The binder covers a largely helical surface of a helix-turn-helix transcriptional regulator, where leucines and alanines lie beside charged side chains and short loops. The binder is a nanobody, with residues numbered sequentially along each chain rather than by an antibody scheme. All structures and outcomes here are computed, not measured.

Target sequence: MLANKQALFDIRIQKRLTQKDLALASGLSERTINTYESDIDNLRNARYKNVEKVANALGVSVDEIFLSTVSEKPKQTA

Starting nanobody: QVQLVESGGGLVQAEGSLRLSCLVSGDVDRLVVMGWYRQAPGKQREFVARIYVSDNTEYADSVRGRFTISKDNSKKTLYLQMGSLQPEDTAVYYCRLNYPGIYWGQGTQVTVSS

This is the structural model for those sequences.
């Protein structure tokens, strides 16, 4: 089911970053970012250290990336 | 090699203002995510402000409306304009860059006297 990509995608779009920008800031490949955004199960199966890098680059907690709906005012943690 | 060097800290009275600078040196051509963090004695380092390559900005609630983050891409410099300073803002302020990896500056002391 493809409904699971929304939280990471929504957070990135809110910050007006391209997938390439997020890849650079997190130290991951653009393909990896696209894979994480396409299906939440790819993100759930990812190594924790990689998810942490993405969360840090976006200034959110790891838990916030897995939310189905991102609040308009996410906490700034990392 | 990438280095971040903060400057502009100092001693200021309450309600005063300071402007911090962070010069990014080395082989960096795109300042994708940059921010300011601070650490008071005996406390954990906390987020202050962040700016993205898109120029979107984010602020901790405790500083919103008083601090302004900005950058100058041509000078590879990040700024934090701090106004209406209070003793609770006393901390070492650190510049951070996300650019394949996380880079930190060494910090600059800001001390706000009552």
């Amino acid at each position: 089911m493809l409904a699971n990509k929304q939280a990471l995608f929504d957070i990135r779009i809110q910050k007006r970053l391209t997938q390439k920008d997020l890849a650079l800031a997190s130290g991951l490949s653009e393909r990896t970012i696209n894979t994480y955004e396409s299906d939440i199960d790819n993100l759930r199966n990812a190594r924790y250290k990689n998810v942490e890098k993405v969360a840090n680059a976006l200034g959110v907690s790891v838990d916030e990336i897995f939310l189905s709906t991102v609040s308009e005012k996410p906490k700034q943690t990392a | 090699q990438v280095q971040l060097v903060e400057s502009g800290g100092g001693l200021v009275q309450a309600e005063g203002s300071l402007r911090l600078s962070c010069l990014v040196s080395g082989d960096v051509d795109r300042l994708v995510v940059m921010g300011w963090y601070r650490q008071a004695p005996g406390k954990q380092r906390e987020f202050v402000a962040r700016i993205y390559v898109s120029d979107n900005t984010e602020y901790a609630d405790s500083v919103r409306g008083r601090f302004t983050i900005s950058k100058d891409n041509s000078k590879k410099t990040l700024y934090l304009q701090m106004g209406s300073l209070q003793p609770e803002d006393t901390a070492v302020y650190y510049c951070r860059l996300n650019y394949p990896g996380i880079y930190w500056g060494q910090g600059t002391q800001v001390t706000v006297s009552s």

At the outset, the nanobody's CDR1 loop meets target Asp21, Leu24 and Ala25, CDR2 gathers around target Lys15, and CDR3 rests on target Leu24 and Ala25. Each mutant is built on the current lead, the best design so far, which initially is the starting nanobody.

Is the predicted effect of Asn56→Tyr + Glu58→Tyr on affinity positive, negative, or null? Strongly negative. Binder Asn56 hydrogen-bonds to the backbone of target Gln14, while Glu58 forms a salt bridge with target Lys15. The tyrosines add bulk and remove that negative charge, but the mutant cannot be placed reliably, so their contacts are unknown.

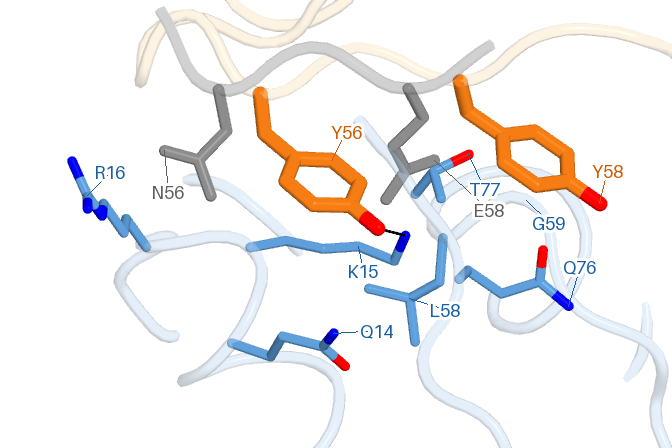
Asn56→Tyr + Glu58→Tyr near target Gln14, Lys15, Arg16 and Gln76, with old side chains gray, new ones orange and target residues blue. These views use one predicted model apiece and draw its polar contacts as dashes; the text goes by what most predictions agree on, which may be fewer bonds.

Could Glu58→Gln + Ile102→Gln boost binding? No, predicted binding falls sharply, and no dependable arrangement emerges. Glutamine keeps roughly the shape of Glu58 without the charge that pairs with target Lys15. Ile102 only grazes target Asn56, making the lost charge the likelier cause.

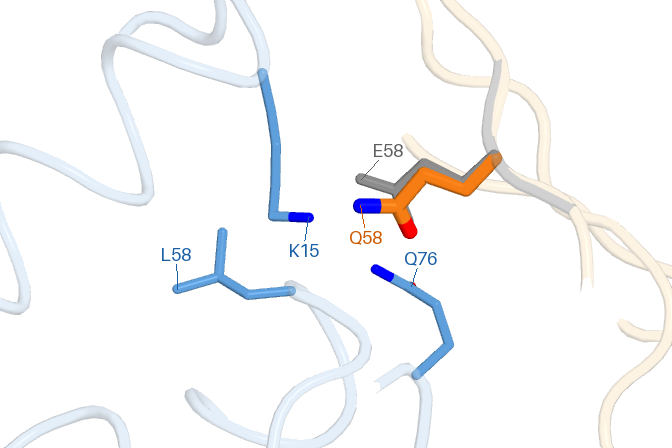
Glu58→Gln, overlaid on the earlier pose, near target Lys15, Leu58 and Gln76.

Is Tyr52→Met + Arg96→Gln tolerated without loss of affinity? No, much predicted affinity is lost, and the binder's position becomes uncertain. Tyr52 lies against target Lys15 and Leu17, hydrogen-bonding to that lysine and the target's Leu58 backbone. Arg96 hardly reaches the target, so suspicion falls on the missing tyrosine.

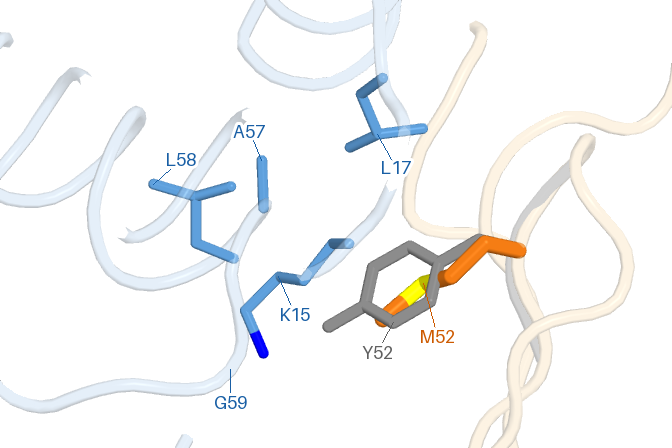
Tyr52→Met, overlaid on the earlier pose, near target Lys15, Leu17 and Leu58.

Does the Asn56→Ile + Asn98→Phe mutant lose affinity for the target? No, it gains predicted affinity and becomes the current lead. Ile56 gives up the hydrogen bond to target Gln14 but stays against target Lys15 and Arg16, whose long carbon stems can suit a nonpolar neighbor. Phe98 keeps the contact with target Ala25 and extends to target Asn56 and Ala57. Nearby, Val33 gains target Ala25 and Pro100 gains target Gly27, while Arg30 leaves target Leu24. Either replacement, or both, may supply the benefit.

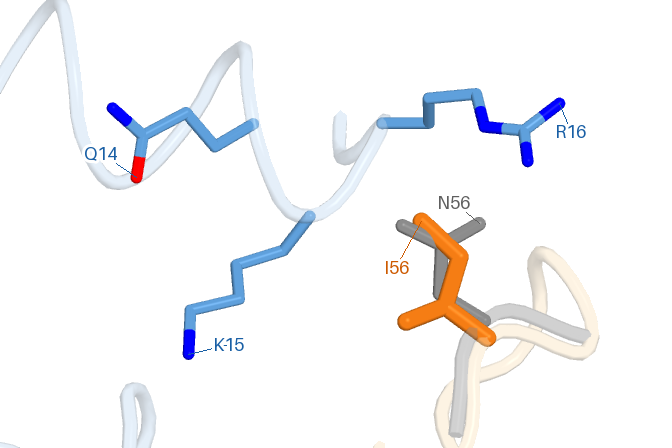
Asn56→Ile beside target Gln14, Lys15 and Arg16.

Would Arg50→Asn + Glu58→Trp be expected to bind less well than the current lead? Yes, far weaker binding is predicted. Arg50 rests on target Gly59, which the shorter asparagine merely brushes. Trp58 touches target Lys15 and hydrogen-bonds to the target's Gly59 backbone, but the lysine loses both its salt bridge and its hydrogen bond with binder Tyr52. The new contacts apparently cannot compensate.

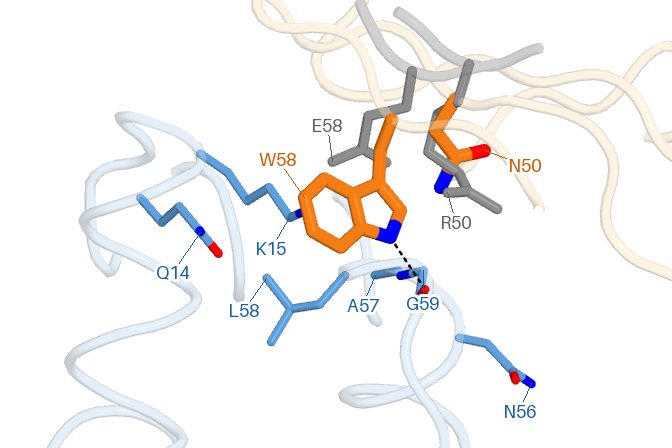
Arg50→Asn + Glu58→Trp near target Lys15, Leu58 and Gly59.

Is the modelled effect of Val32→Arg + Glu58→Tyr positive, negative, or null? Heavily negative, with no trustworthy placement. Compact Val32 fits against target Asp21, Leu24 and Ala25, where arginine may be too large. The salt bridge to target Lys15 is also removed, so the causes cannot be separated.

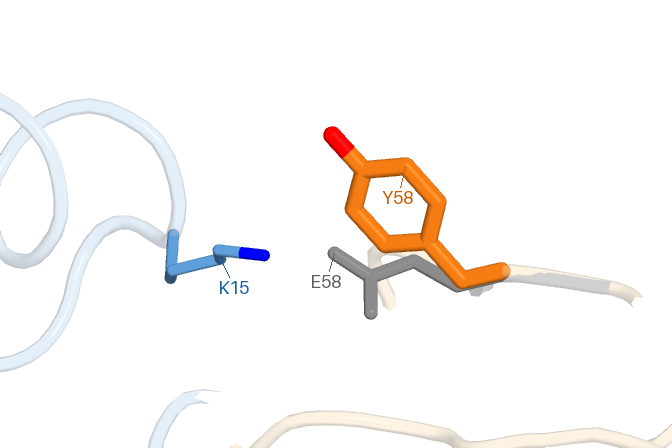
Glu58→Tyr, overlaid on the earlier pose, beside target Lys15.

Could Tyr52→Ser strengthen the binder's hold? No, it is predicted to weaken it greatly, leaving the complex ill defined. Serine retains a hydroxyl but lacks the ring that lies against target Lys15 and Leu17. This single replacement suggests that the position needs a large packing surface.

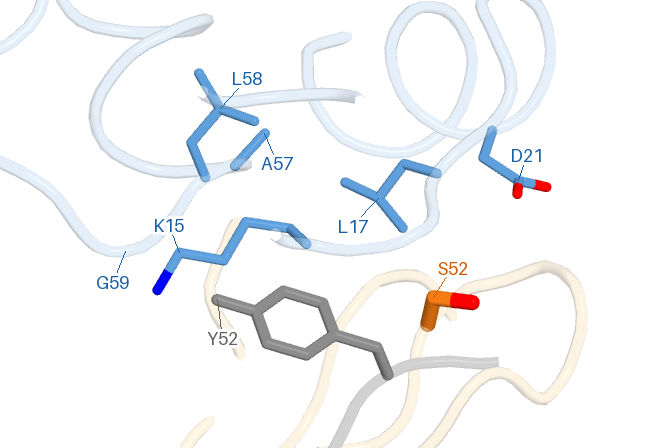
Tyr52→Ser near target Lys15, Leu17 and Leu58.

Is Ile56→Phe tolerated without loss of affinity? No, predicted affinity drops. Both side chains lie against target Lys15 and Arg16, so the contacts do not explain the difference. A compact, branched shape may simply fit better than a ring.

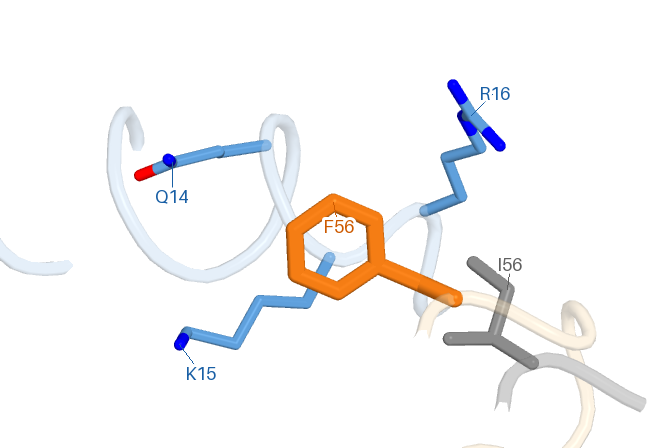
Ile56→Phe beside target Gln14, Lys15 and Arg16.

Does the Arg30→Tyr + Glu58→Tyr mutant lose affinity? Yes, the computed loss is large, and its position on the target is unresolved. Arg30 pairs with target Asp21 and Glu58 with target Lys15. Neutral tyrosines can reproduce neither salt bridge, which plausibly accounts for the result.

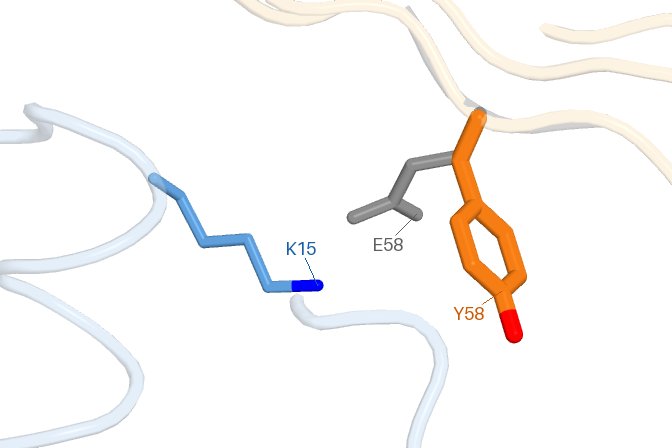
Glu58→Tyr, superimposed on the earlier pose, with target Lys15.

Is Val32→Asn + Pro100→Tyr predicted to bind less well than the current lead? Yes, weaker binding is expected. Asn32 still touches target Leu24 and Ala25 and adds a hydrogen bond to the target's Asp21 backbone. Tyr100 forms a backbone-to-backbone hydrogen bond with target Leu24 but lacks proline's contact with target Gly27. Extra hydrogen bonds do not guarantee a gain: placing a polar amide against nonpolar side chains may cost more than they return.

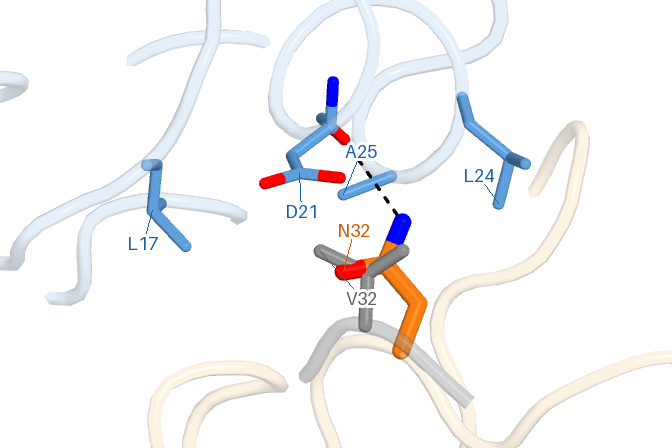
Val32→Asn near target Leu17, Asp21, Leu24 and Ala25.

Is the predicted effect of Arg50→Ile positive, negative, or null? Strongly negative, and the binder finds no reliable position. Arg50 lies against target Gly59, a modest contact for so large an effect. Its reach or its polar tip may matter, and isoleucine offers neither.

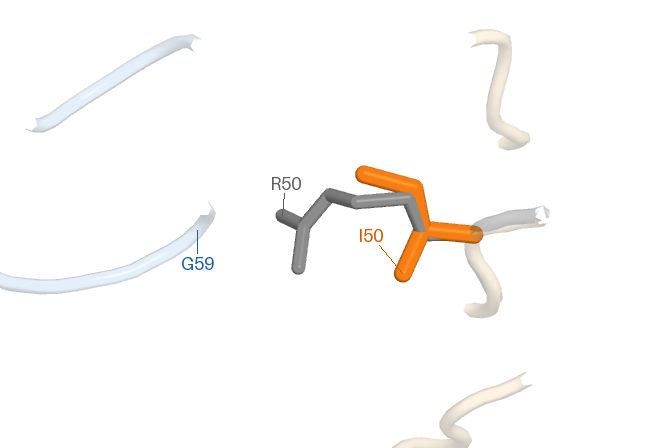
Arg50→Ile, overlaid on the earlier pose, beside target Gly59.

Could Val53→Asn + Tyr99→Leu boost binding? No, modelled binding is much reduced. Val53 only skims target Leu17 and Asp21, whereas Asn53 hydrogen-bonds to that aspartate. Leu99 touches target Leu24 as tyrosine does, but that target residue loses binder Pro100 and gains Arg30. These shifts do not clearly explain the size of the loss.

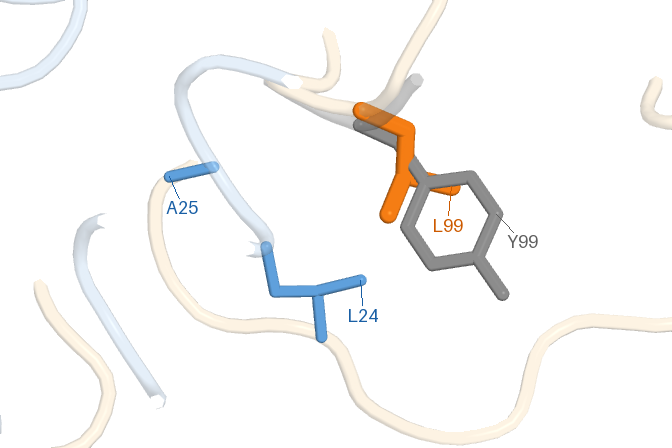
Tyr99→Leu beside target Leu24 and Ala25.

Is Pro100→Gln tolerated without loss of affinity? Yes, and predicted affinity even improves, making this mutant the current lead. Proline touches target Leu24 and Gly27 but has no backbone NH to donate. Gln100 stays against target Leu24 and hydrogen-bonds to it, backbone to backbone. That bond plausibly outweighs losing the Gly27 contact and the one between binder Val33 and target Ala25. Tyr100 makes the same bond, but its bulk or the accompanying Val32 replacement may mask the benefit.

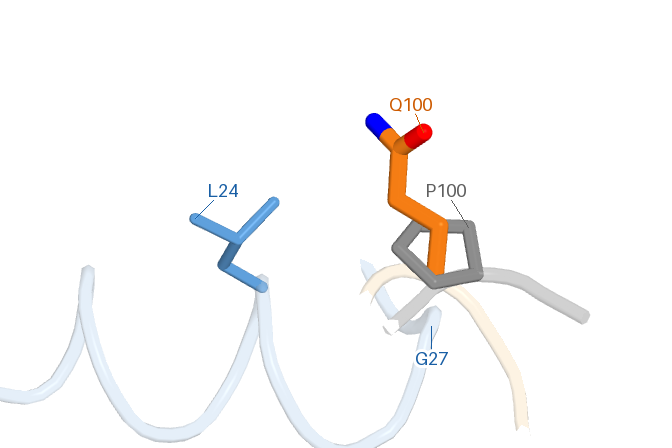
Pro100→Gln beside target Leu24 and Gly27.

Does the Asp29→Glu + Arg50→Gly mutant lose affinity? Yes, predicted affinity falls steeply. In the current lead, Asp29 just brushes target Leu24 and Arg50 just brushes target Gly59, and neither new residue keeps a lasting contact. Such light contacts explain little, although the result agrees with the earlier cost of replacing Arg50.

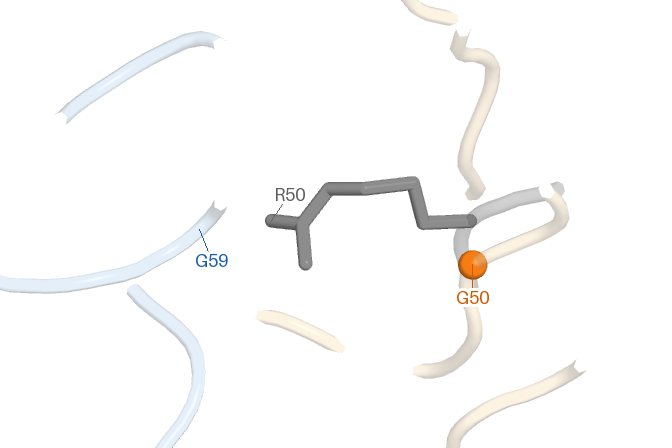
Arg50→Gly beside target Gly59.

Would Arg50→Ser + Phe98→Val be expected to bind less well than the current lead? Yes, much weaker binding is predicted. Ser50 has no stable hold on the target, and Val98 keeps target Ala25 and Ala57 but loses target Asn56. New contacts from binder Gln100 and Ile102 do not rescue the mutant. Losing arginine may be enough to explain this, so valine's share is unclear.

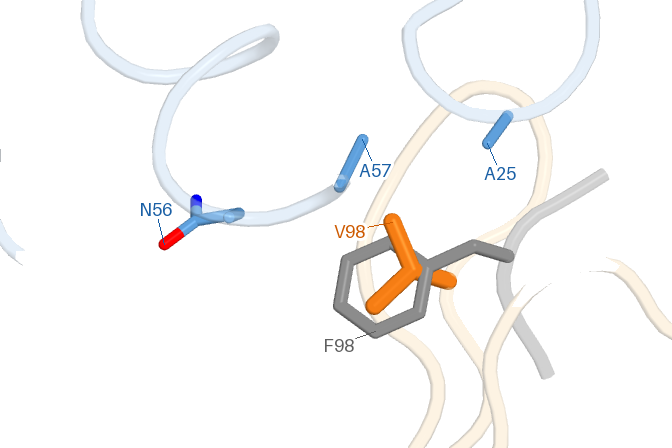
Phe98→Val near target Ala25, Asn56 and Ala57.

Is the computed effect of Tyr52→Phe + Gly101→Ser positive, negative, or null? Positive, and both replacements enter the current lead. Phe52 gives up tyrosine's hydrogen bonds but keeps the ring against target Lys15 and Leu17 and now packs against target Leu58. This suggests that the ring matters more than the hydroxyl. Gly101 grazes target Ala25 and Gly27, while Ser101 makes no persistent contact. Serine could still influence the loop's shape, so the credit cannot be assigned.

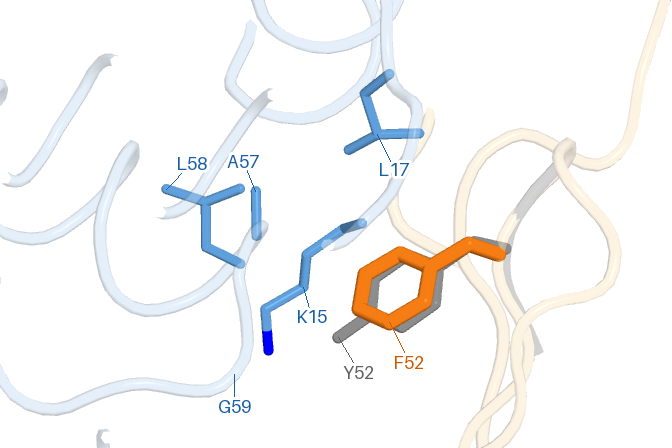
Tyr52→Phe near target Lys15, Leu17 and Leu58.

Could Phe98→Glu + Tyr99→Ile tighten binding? No, a large reduction is predicted. Glu98 keeps target Asn56 and Ala57, hydrogen-bonding to the latter's backbone, but loses target Ala25. Ile99 remains against target Leu24. Putting a charge on this alanine-lined patch is probably costly, though losing the ring at binder position 99 may contribute.

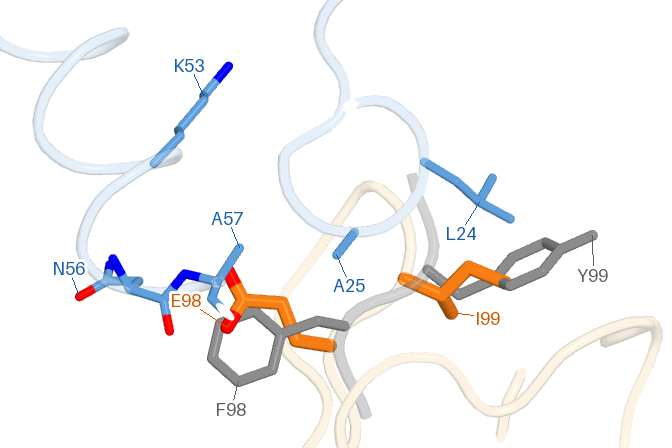
Phe98→Glu + Tyr99→Ile near target Leu24, Ala25, Asn56 and Ala57.

Is Gln100→Leu tolerated without loss of affinity? Yes, predicted affinity is about unchanged, and the current lead keeps glutamine. Both residues rest on target Leu24 and make the same backbone hydrogen bond to it. Their equivalence supports the inference that the backbone matters more here than side-chain polarity.

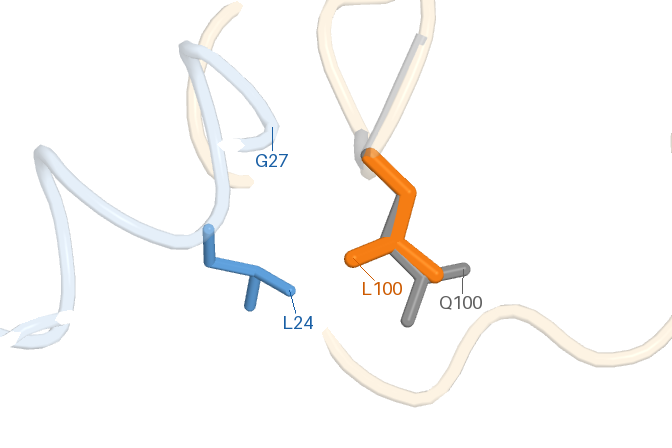
Gln100→Leu beside target Leu24 and Gly27.

Does the Phe52→Asn + Glu58→Leu mutant lose affinity? Yes, the predicted loss is severe. Asn52 keeps target Leu17 and hydrogen-bonds to the target's Lys15 backbone, but lacks the ring's wider packing. Binder Leu58 forfeits the salt bridge and scarcely reaches target Gly59. Although Arg50 finds new backbone partners, Ser54 loses its bond to target Lys15 and Phe98 leaves target Ala57, suggesting a disturbance across the interface.

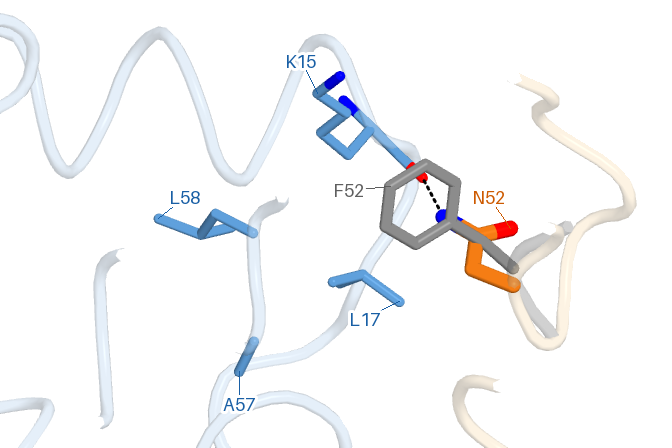
Phe52→Asn near target Lys15, Leu17, Ala57 and Leu58.

The best design overall carries Tyr52→Phe + Asn56→Ile + Asn98→Phe + Pro100→Gln + Gly101→Ser. It is predicted to bind far better than the starting nanobody, with a confidently modelled interface.

Final nanobody: QVQLVESGGGLVQAEGSLRLSCLVSGDVDRLVVMGWYRQAPGKQREFVARIFVSDITEYADSVRGRFTISKDNSKKTLYLQMGSLQPEDTAVYYCRLFYQSIYWGQGTQVTVSS

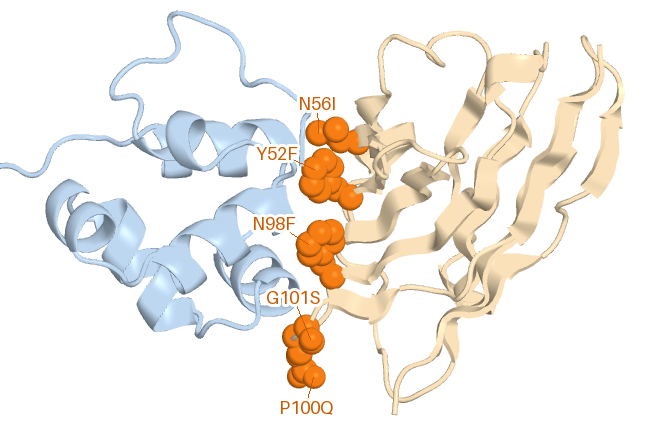
The final complex, with the target pale blue, the binder pale orange and side chains that differ from the start as orange spheres.

Against this target, the predictions favor a binder that surrounds target Lys15, with an aromatic ring at position 52, Ser54 bonding to the lysine's backbone, isoleucine rather than a ring at 56, and Glu58 supplying the opposite charge. Every mutant lacking Glu58 fares far worse, although it is never replaced alone. Arg50 is also worth keeping despite its sometimes light contacts; in the final model it hydrogen-bonds to the backbones of target Gly59 and Ala78.

Along the target helix bearing Asp21, Leu24 and Ala25, the favored binder offers Arg30 for a salt bridge, compact nonpolar Val32, and the rings of Phe98 and Tyr99, though the evidence for each comes from paired replacements. Position 100 appears to want a free backbone NH, with glutamine and leucine serving equally. The predictions discourage removing the salt bridges, shortening Arg50, giving up the ring at 52, or trading nonpolar packing for a polar side chain merely to add a hydrogen bond.